The target was an N-acetyltransferase domain-containing protein from Bacillales.

Target sequence: MEASFPPSEFRTYEGQRALLAAPRYRLITERESESGLSAFMAVWEFPEFRFVEHFAVVPAMRGRGLGERLLKSYLEKSPGLVLLEVEPPDSEWPRRRIGFYERLGFTLNPYPYAQPPLRVGQSALPLHIMSYPGLLEERQFAFFKETVFRVVYKVL

Starting minibinder sequence: SSEEEEEEFLVRQARRILRPIKYAVRSGADDSTIELLMMLLDMVIDMMEKKGFFPDIIFFFPQ

Predicted starting complex, target first:
Amino acid sequence: MEASFPPSEFRTYEGQRALLAAPRYRLITERESESGLSAFMAVWEFPEFRFVEHFAVVPAMRGRGLGERLLKSYLEKSPGLVLLEVEPPDSEWPRRRIGFYERLGFTLNPYPYAQPPLRVGQSALPLHIMSYPGLLEERQFAFFKETVFRVVYKVL
Amino acid sequence: SSEEEEEEFLVRQARRILRPIKYAVRSGADDSTIELLMMLLDMVIDMMEKKGFFPDIIFFFPQ
């Protein structure tokens, strides 16, 4: 539900906190004319931050820097805070992924975090939050978590 | 409106594919599985484009 107040009524509610704007959901893609989709990034754009929900490159297109270029282009064009979830750096694959994001200017945050179950019967998944262009303050992290759990995961 | 309902339906279909892709990548599924899922997503994006919903278009979700 978007802000439903007419502009004139909005102006008469002095001191009223700005109504929560409906988040935008962007599906940013790279497509080749003959091979189709090669990469995509699905992003929730809230007023206070952007949350990268999905980010993938077709396996045949890996190693060409396509993912790096797609994310870098997005960061350059979209000012403000960008956040994403990563697996803990407990093994080689997650460590490589974290290194990829760090090279692009993301920072691993120290706050405990677990993704809510995506399907019935699954348990919460321990993850970490990375943020661009720098660390989150504790208050920012709490706001991010409450917003994403409510809007994206629909568990609040 | 029926256009809003249609857009919501197409977005829902795309998201039904995005989550399996996330699972496949996270769990280390073979490349052919990921490629098949990406082809399915490409089909949904094509349907969106035919309806005037372009891949880089902003989707609005009700709260």

Every structure and outcome described here came from computational prediction, and none was measured in the laboratory.

## Candidate 1

The binder substitutions Y23K and F60W were predicted to leave binding about the same, so the starting design remained the reference. Position 23, in the first helix, made no steady contact as either residue. In the C-terminal loop, F60 had only grazed target P23 and R24, and W60 held no lasting contact. Binder I58 and F59 lost their contacts while D56 gained a backbone hydrogen bond to target R26, suggesting an adaptable loop.

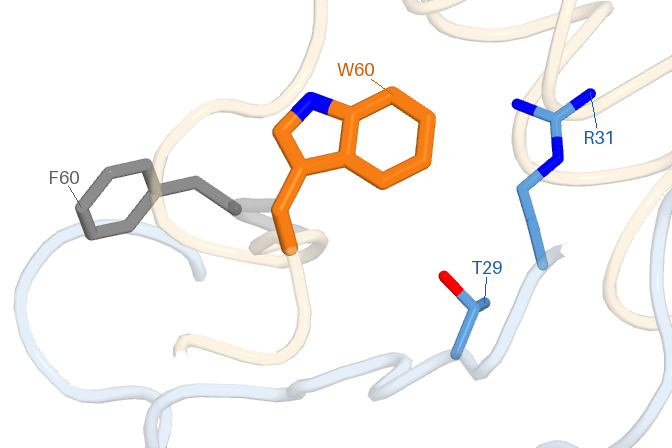
F60W near target T29 and R31, with the old binder laid onto the new pose; the old side chain is gray, the new one orange and target residues blue. The close-ups each come from a single predicted structure, whose polar contacts are dashed; the text counts only contacts that most of the models share.

## Candidate 2

Together, L18N and I45M were predicted to weaken binding. In the reference, L18 of the first helix lay against target F40 and H54, and I45 of the second against target L27 and L37. The candidate could not be placed confidently, so its contacts were unknown. A small polar asparagine plausibly suited the aromatic surface poorly, although the methionine may also have contributed.

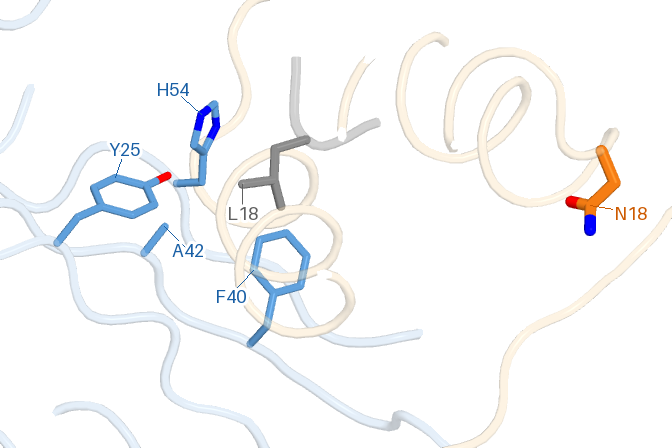
L18N with target Y25, F40, A42 and H54, the variant laid onto the earlier design's pose.

## Candidate 3

Predicted binding hardly moved with V25M and P55L. In the first helix, V25 had brushed target R97, whereas M25 rested on target A56. Replacing the loop proline supplied a backbone amide, and L55 both packed against target L27 and formed a backbone hydrogen bond with it. Further along, binder F59 lost its hydrogen bond to target Y25 and F61 lost its packing, so gains and losses may have cancelled.

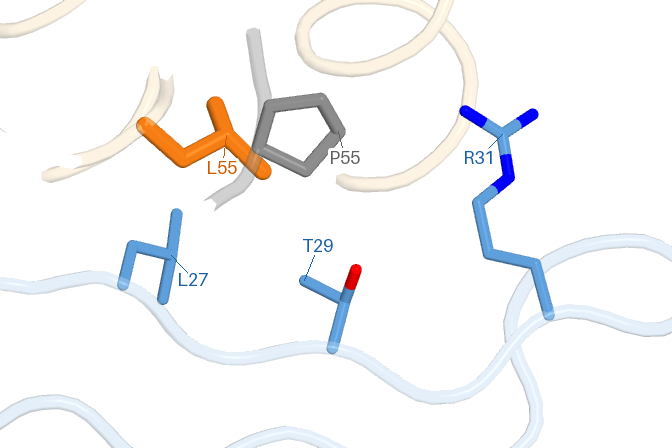
P55L with target L27, T29 and R31.

## Candidate 4

The conservative pair D31E and I58V made no appreciable difference to predicted binding. D31, in the second helix, had touched target P59 and formed a salt bridge with target R62; the longer glutamate lost the bridge and scarcely reached the proline. In the loop, V58 gave up the packing of I58 against target R24. The pose shifted, and new contacts from binder V11, R15 and L18 may have compensated.

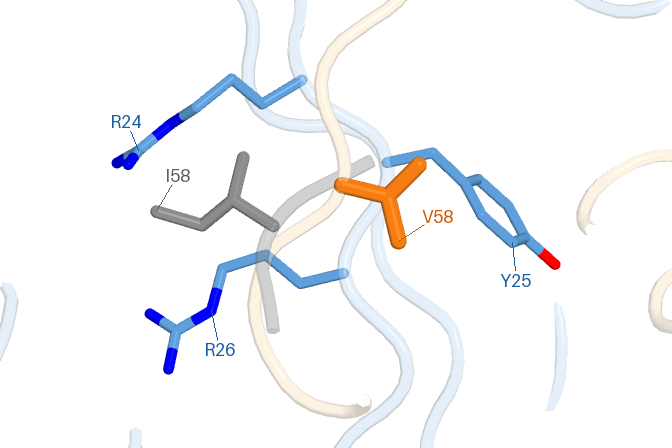
I58V with target R24, Y25 and R26.

## Candidate 5

With D46E and F61Y, binding was predicted to stay much as it was. The extra methylene at position 46, in the second helix, turned a marginal contact with target R31 into a salt bridge. In the loop, Y61 abandoned the packing of F61 against target Y25 and W44, while binder P55 and D56 gained backbone hydrogen bonds to target L27. The added charge pair thus brought no net benefit in this combination.

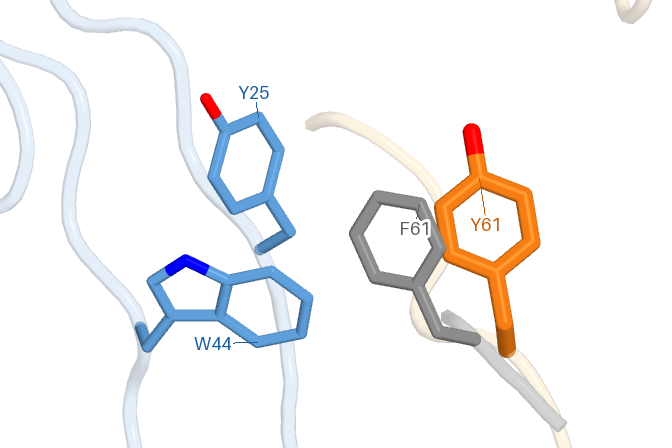
F61Y with target Y25 and W44.

## Candidate 6

Shortening two side chains of the second helix, through D31A and I34V, also left predicted binding essentially unchanged. A31 lost the aspartate's contacts with target P59 and R62, but V34 still met P59. The pose shifted, and binder L18, R19 and K22 gained contacts with target L27 or H54. As in candidate 4, the salt bridge to R62 appeared dispensable.

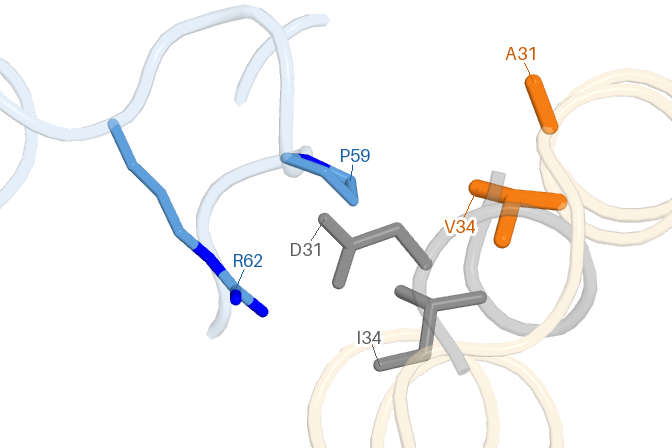
I34V and D31A with target P59 and R62.

## Candidate 7

R26A combined with I45Y was predicted to weaken binding, and no reliable pose emerged. Alanine removed the long side chain that had reached from the first helix to target L125, while tyrosine put a large polar ring where isoleucine had fitted against target L27 and L37. Either could have been responsible, though this was the second unfavorable pair to replace I45.

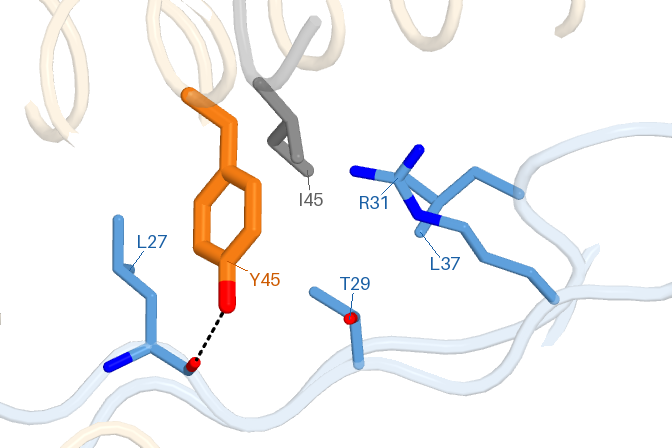
I45Y with target L27, T29, R31 and L37.

## Candidate 8

The loop substitutions F59Y and Q63K had little effect on predicted binding. F59 had packed against target Y25 and shared a backbone hydrogen bond with it, whereas Y59 only skimmed target R24 and Y25. The terminal residue exchanged contacts with target A21 and P23 for one with K154. Once again, the loop rearranged without evident cost.

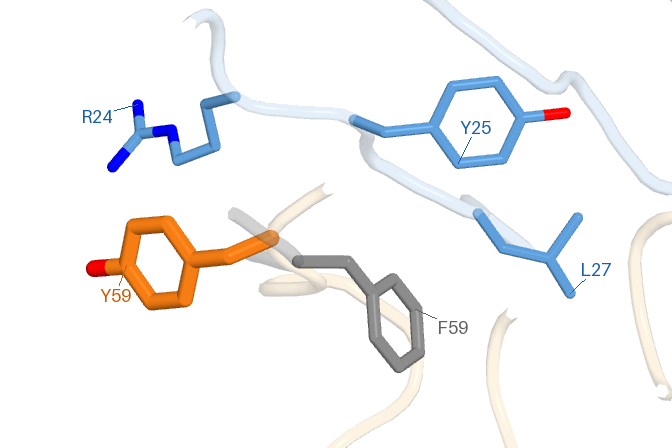
F59Y with target R24, Y25 and L27.

## Candidate 9

Weaker binding was predicted for L18N with M38L. M38, in the second helix, had occupied a hydrophobic patch formed by target L37, F40 and V58, and L18 had also touched F40. The candidate's placement was too uncertain to assign new contacts. The recurrence of L18N from candidate 2 cast suspicion on asparagine, but the shorter, branched L38 may also have fitted poorly.

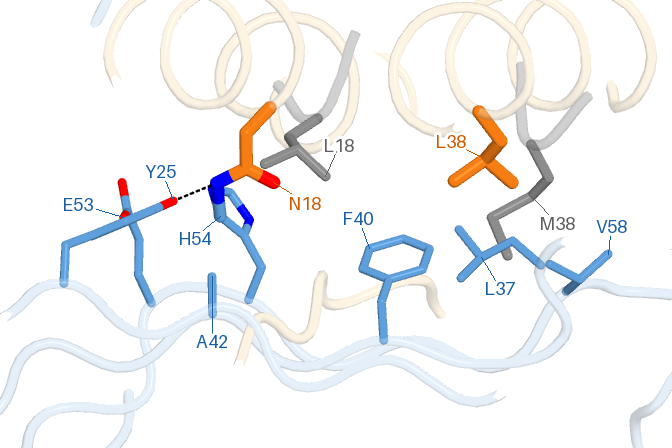
M38L and L18N with target Y25, L37, F40, A42, E53, H54 and V58.

## Candidate 10

E35W and I45A were likewise predicted to weaken binding, leaving no dependable pose. Both lay in the second helix, where E35 had touched target P59 and I45 had covered target L27 and L37. Tryptophan added considerable bulk, and alanine removed most of a hydrophobic side chain. Methionine, tyrosine and alanine at position 45 had all accompanied setbacks, suggesting that isoleucine's particular shape mattered, although none was tested alone.

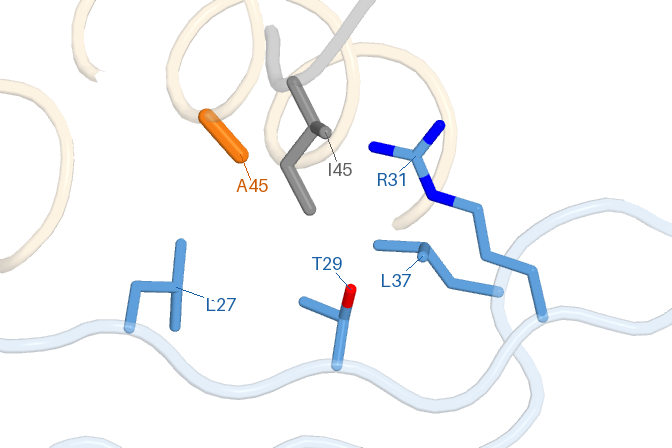
I45A with target L27, T29, R31 and L37.

## Candidate 11

L18M with F61R was predicted to strengthen binding greatly, and this candidate became the reference. In a shifted pose, M18 kept leucine's contacts with target F40 and H54 and extended to target L27 and A42, while binder V11 settled against target Y25. R61 made no steady contact, forfeiting the packing of F61 on target Y25 and W44, and binder I58 and F59 also lost contacts. A flexible, nonpolar methionine filling the site more completely was the likelier explanation, but an indirect benefit from releasing the loop could not be excluded.

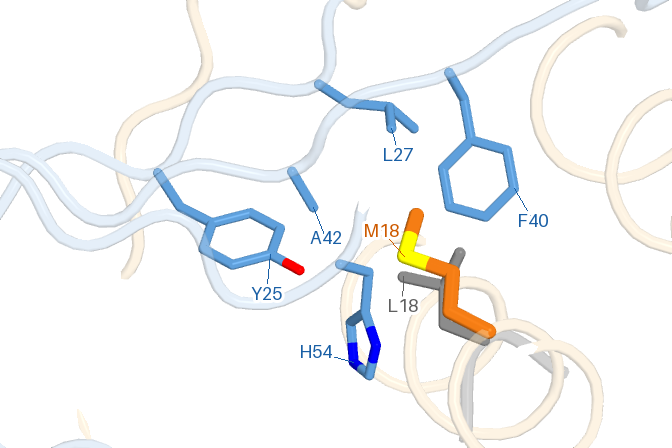
L18M with target Y25, L27, F40, A42 and H54.

## Candidate 12

Adding M38F and D56Q was predicted to strengthen binding further, and both were carried into a new reference alongside M18 and R61. F38 retained methionine's contacts with target L37, F40 and V58 and also reached target A56 and V57. In the loop, Q56 lost the backbone hydrogen bond that D56 had made with target L27. The gain therefore probably came from the broad aromatic ring covering more hydrophobic surface, though the substitutions were not separated.

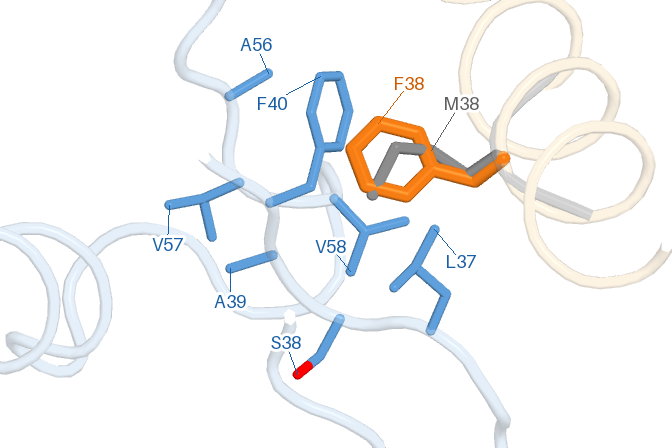
M38F with target L37, S38, A39, F40, A56, V57 and V58.

## Candidate 13

Two tryptophans, I34W and Q56W, were predicted to weaken binding sharply. I34 had touched only target P59, while W34 spread onto target F40 and A56, which binder F38 had already covered. Position 56 remained marginal. The pose shifted, separating binder V11 and R15 from target Y25 and breaking the salt bridge between R15 and target E53. Despite new contacts from binder I21 and Y23, the bulky indole at 34 may have displaced a better overall fit.

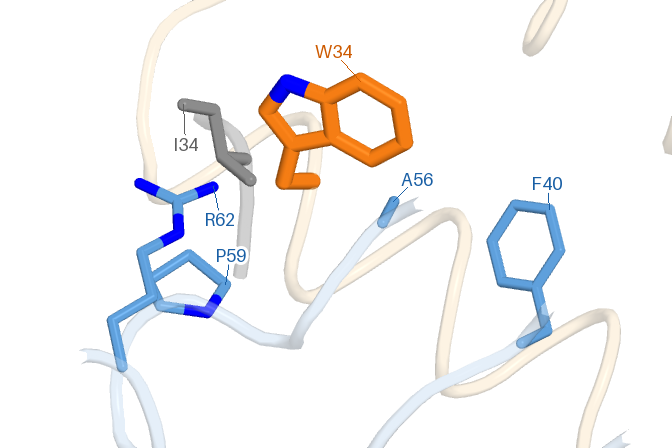
I34W with target F40, A56, P59 and R62.

## Candidate 14

A large loss of binding was predicted for I21R with F38I, and the pose could not be established with confidence. In the reference, both I21 of the first helix and F38 had contacted target F40. Arginine introduced a charge at this nonpolar patch, and isoleucine offered less reach than the phenyl ring. Either change could have disrupted the hydrophobic core of the interface.

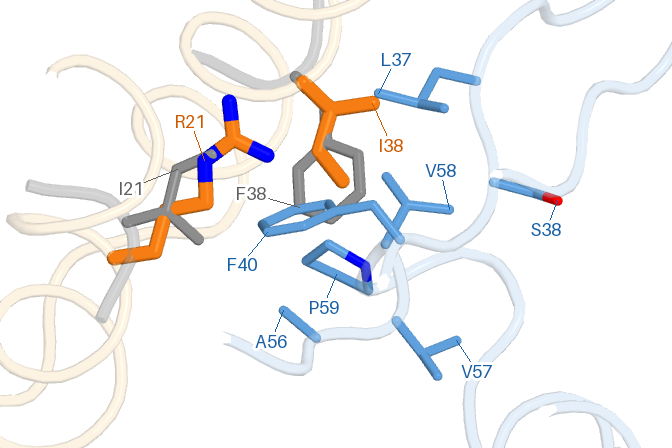
F38I and I21R with target L37, S38, F40, A56, V57, V58 and P59, the variant laid onto the earlier design's pose.

## Candidate 15

M18H and D31L were predicted to weaken binding severely. H18 hydrogen-bonded to target Y25 and H54 and still touched F40 and A42, but lost methionine's contact with target L27. Binder I21 moved from target F40 to H54, and K22 lost its hydrogen bond to H54. L31 kept target P59 but could not form the salt bridge with R62. Because earlier candidates had tolerated losing that bridge, histidine was the stronger suspect: as with asparagine, polar groups seemed a poor replacement for hydrophobic packing at position 18.

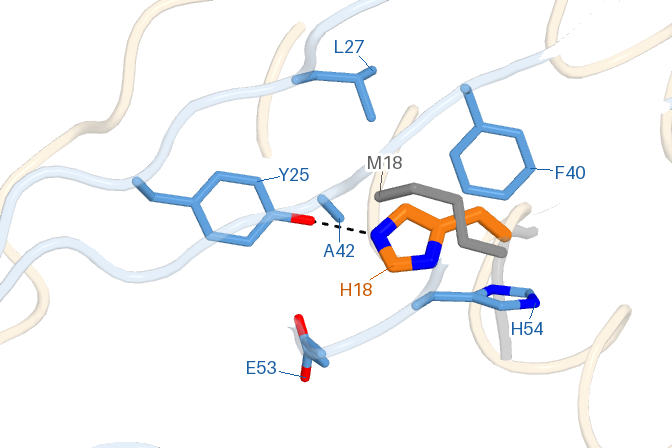
M18H with target Y25, L27, F40, A42, E53 and H54.

## Candidate 16

For I34M and D46F, the prediction was weaker binding. M34 touched target P59 just as isoleucine had, and F46, like aspartate, made only glancing contact with target R31. Elsewhere, binder K22 lost its hydrogen bond to target H54 and E35 left target P59, while peripheral contacts appeared. The contacts at the substituted positions did not explain the decline.

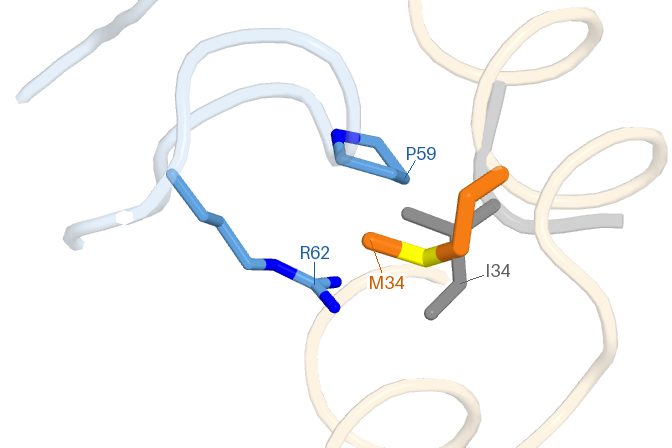
I34M with target P59 and R62.

## Candidate 17

R19I and D42E left predicted binding about level with the reference and were not retained. Position 19, in the first helix, stayed at the fringe of target H54 and L118. In the second helix, E42 preserved aspartate's salt bridge with target R31 and its packing on target L37, and traded a backbone hydrogen bond involving R31 for a hydrogen bond to the L37 backbone. Binder D46 also paired with R31. Either acidic residue appeared to suit position 42.

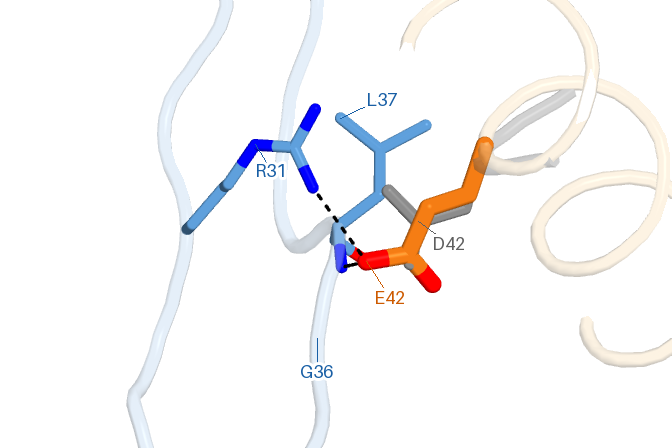
D42E with target R31, G36 and L37.

## What the predictions favored

The best design was candidate 12, which carried L18M, M38F, D56Q and F61R. Its interface was modelled with confidence, and it was predicted to bind far more strongly than the starting design.

Final sequence: SSEEEEEEFLVRQARRIMRPIKYAVRSGADDSTIELLFMLLDMVIDMMEKKGFFPQIIFFRPQ

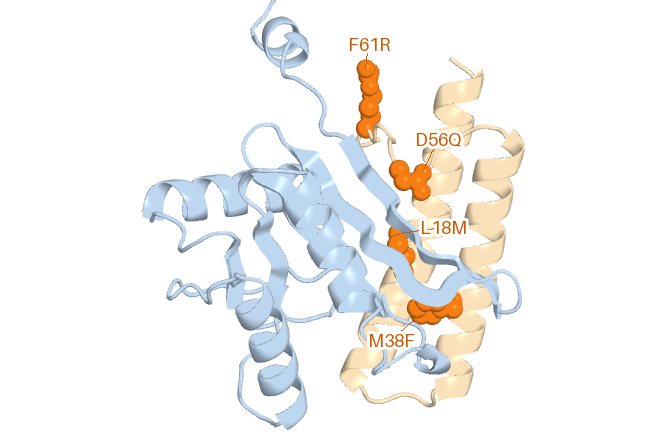
The final complex, with the target pale blue, the binder pale orange and side chains that differ from the start as orange spheres.

The predictions favored close hydrophobic packing by both binder helices around target F40. Position 18 was best served by a flexible, nonpolar methionine spanning target Y25, L27, F40, A42 and H54, and position 38 by a phenylalanine covering target L37, F40 and A56 to V58. Binder I21, L41 and I45 completed this core, with a compact isoleucine or valine at 34 against target P59.

Around the core, the favored design placed acidic residues at 42 and 49 against target R31, with binder R15 and K22 near target E53 and H54, and R26 paired with target E87. The salt bridge to target R62 and the contacts of the C-terminal loop appeared expendable.

Because substitutions came in pairs, the warnings remained inferences. The predictions argued against polar or charged residues at 18 and 21, branched aliphatic residues at 38, larger side chains at 34 and replacement of I45. Additional contacts seemed useful only when the packing around target F40 and the seating of the first helix were preserved.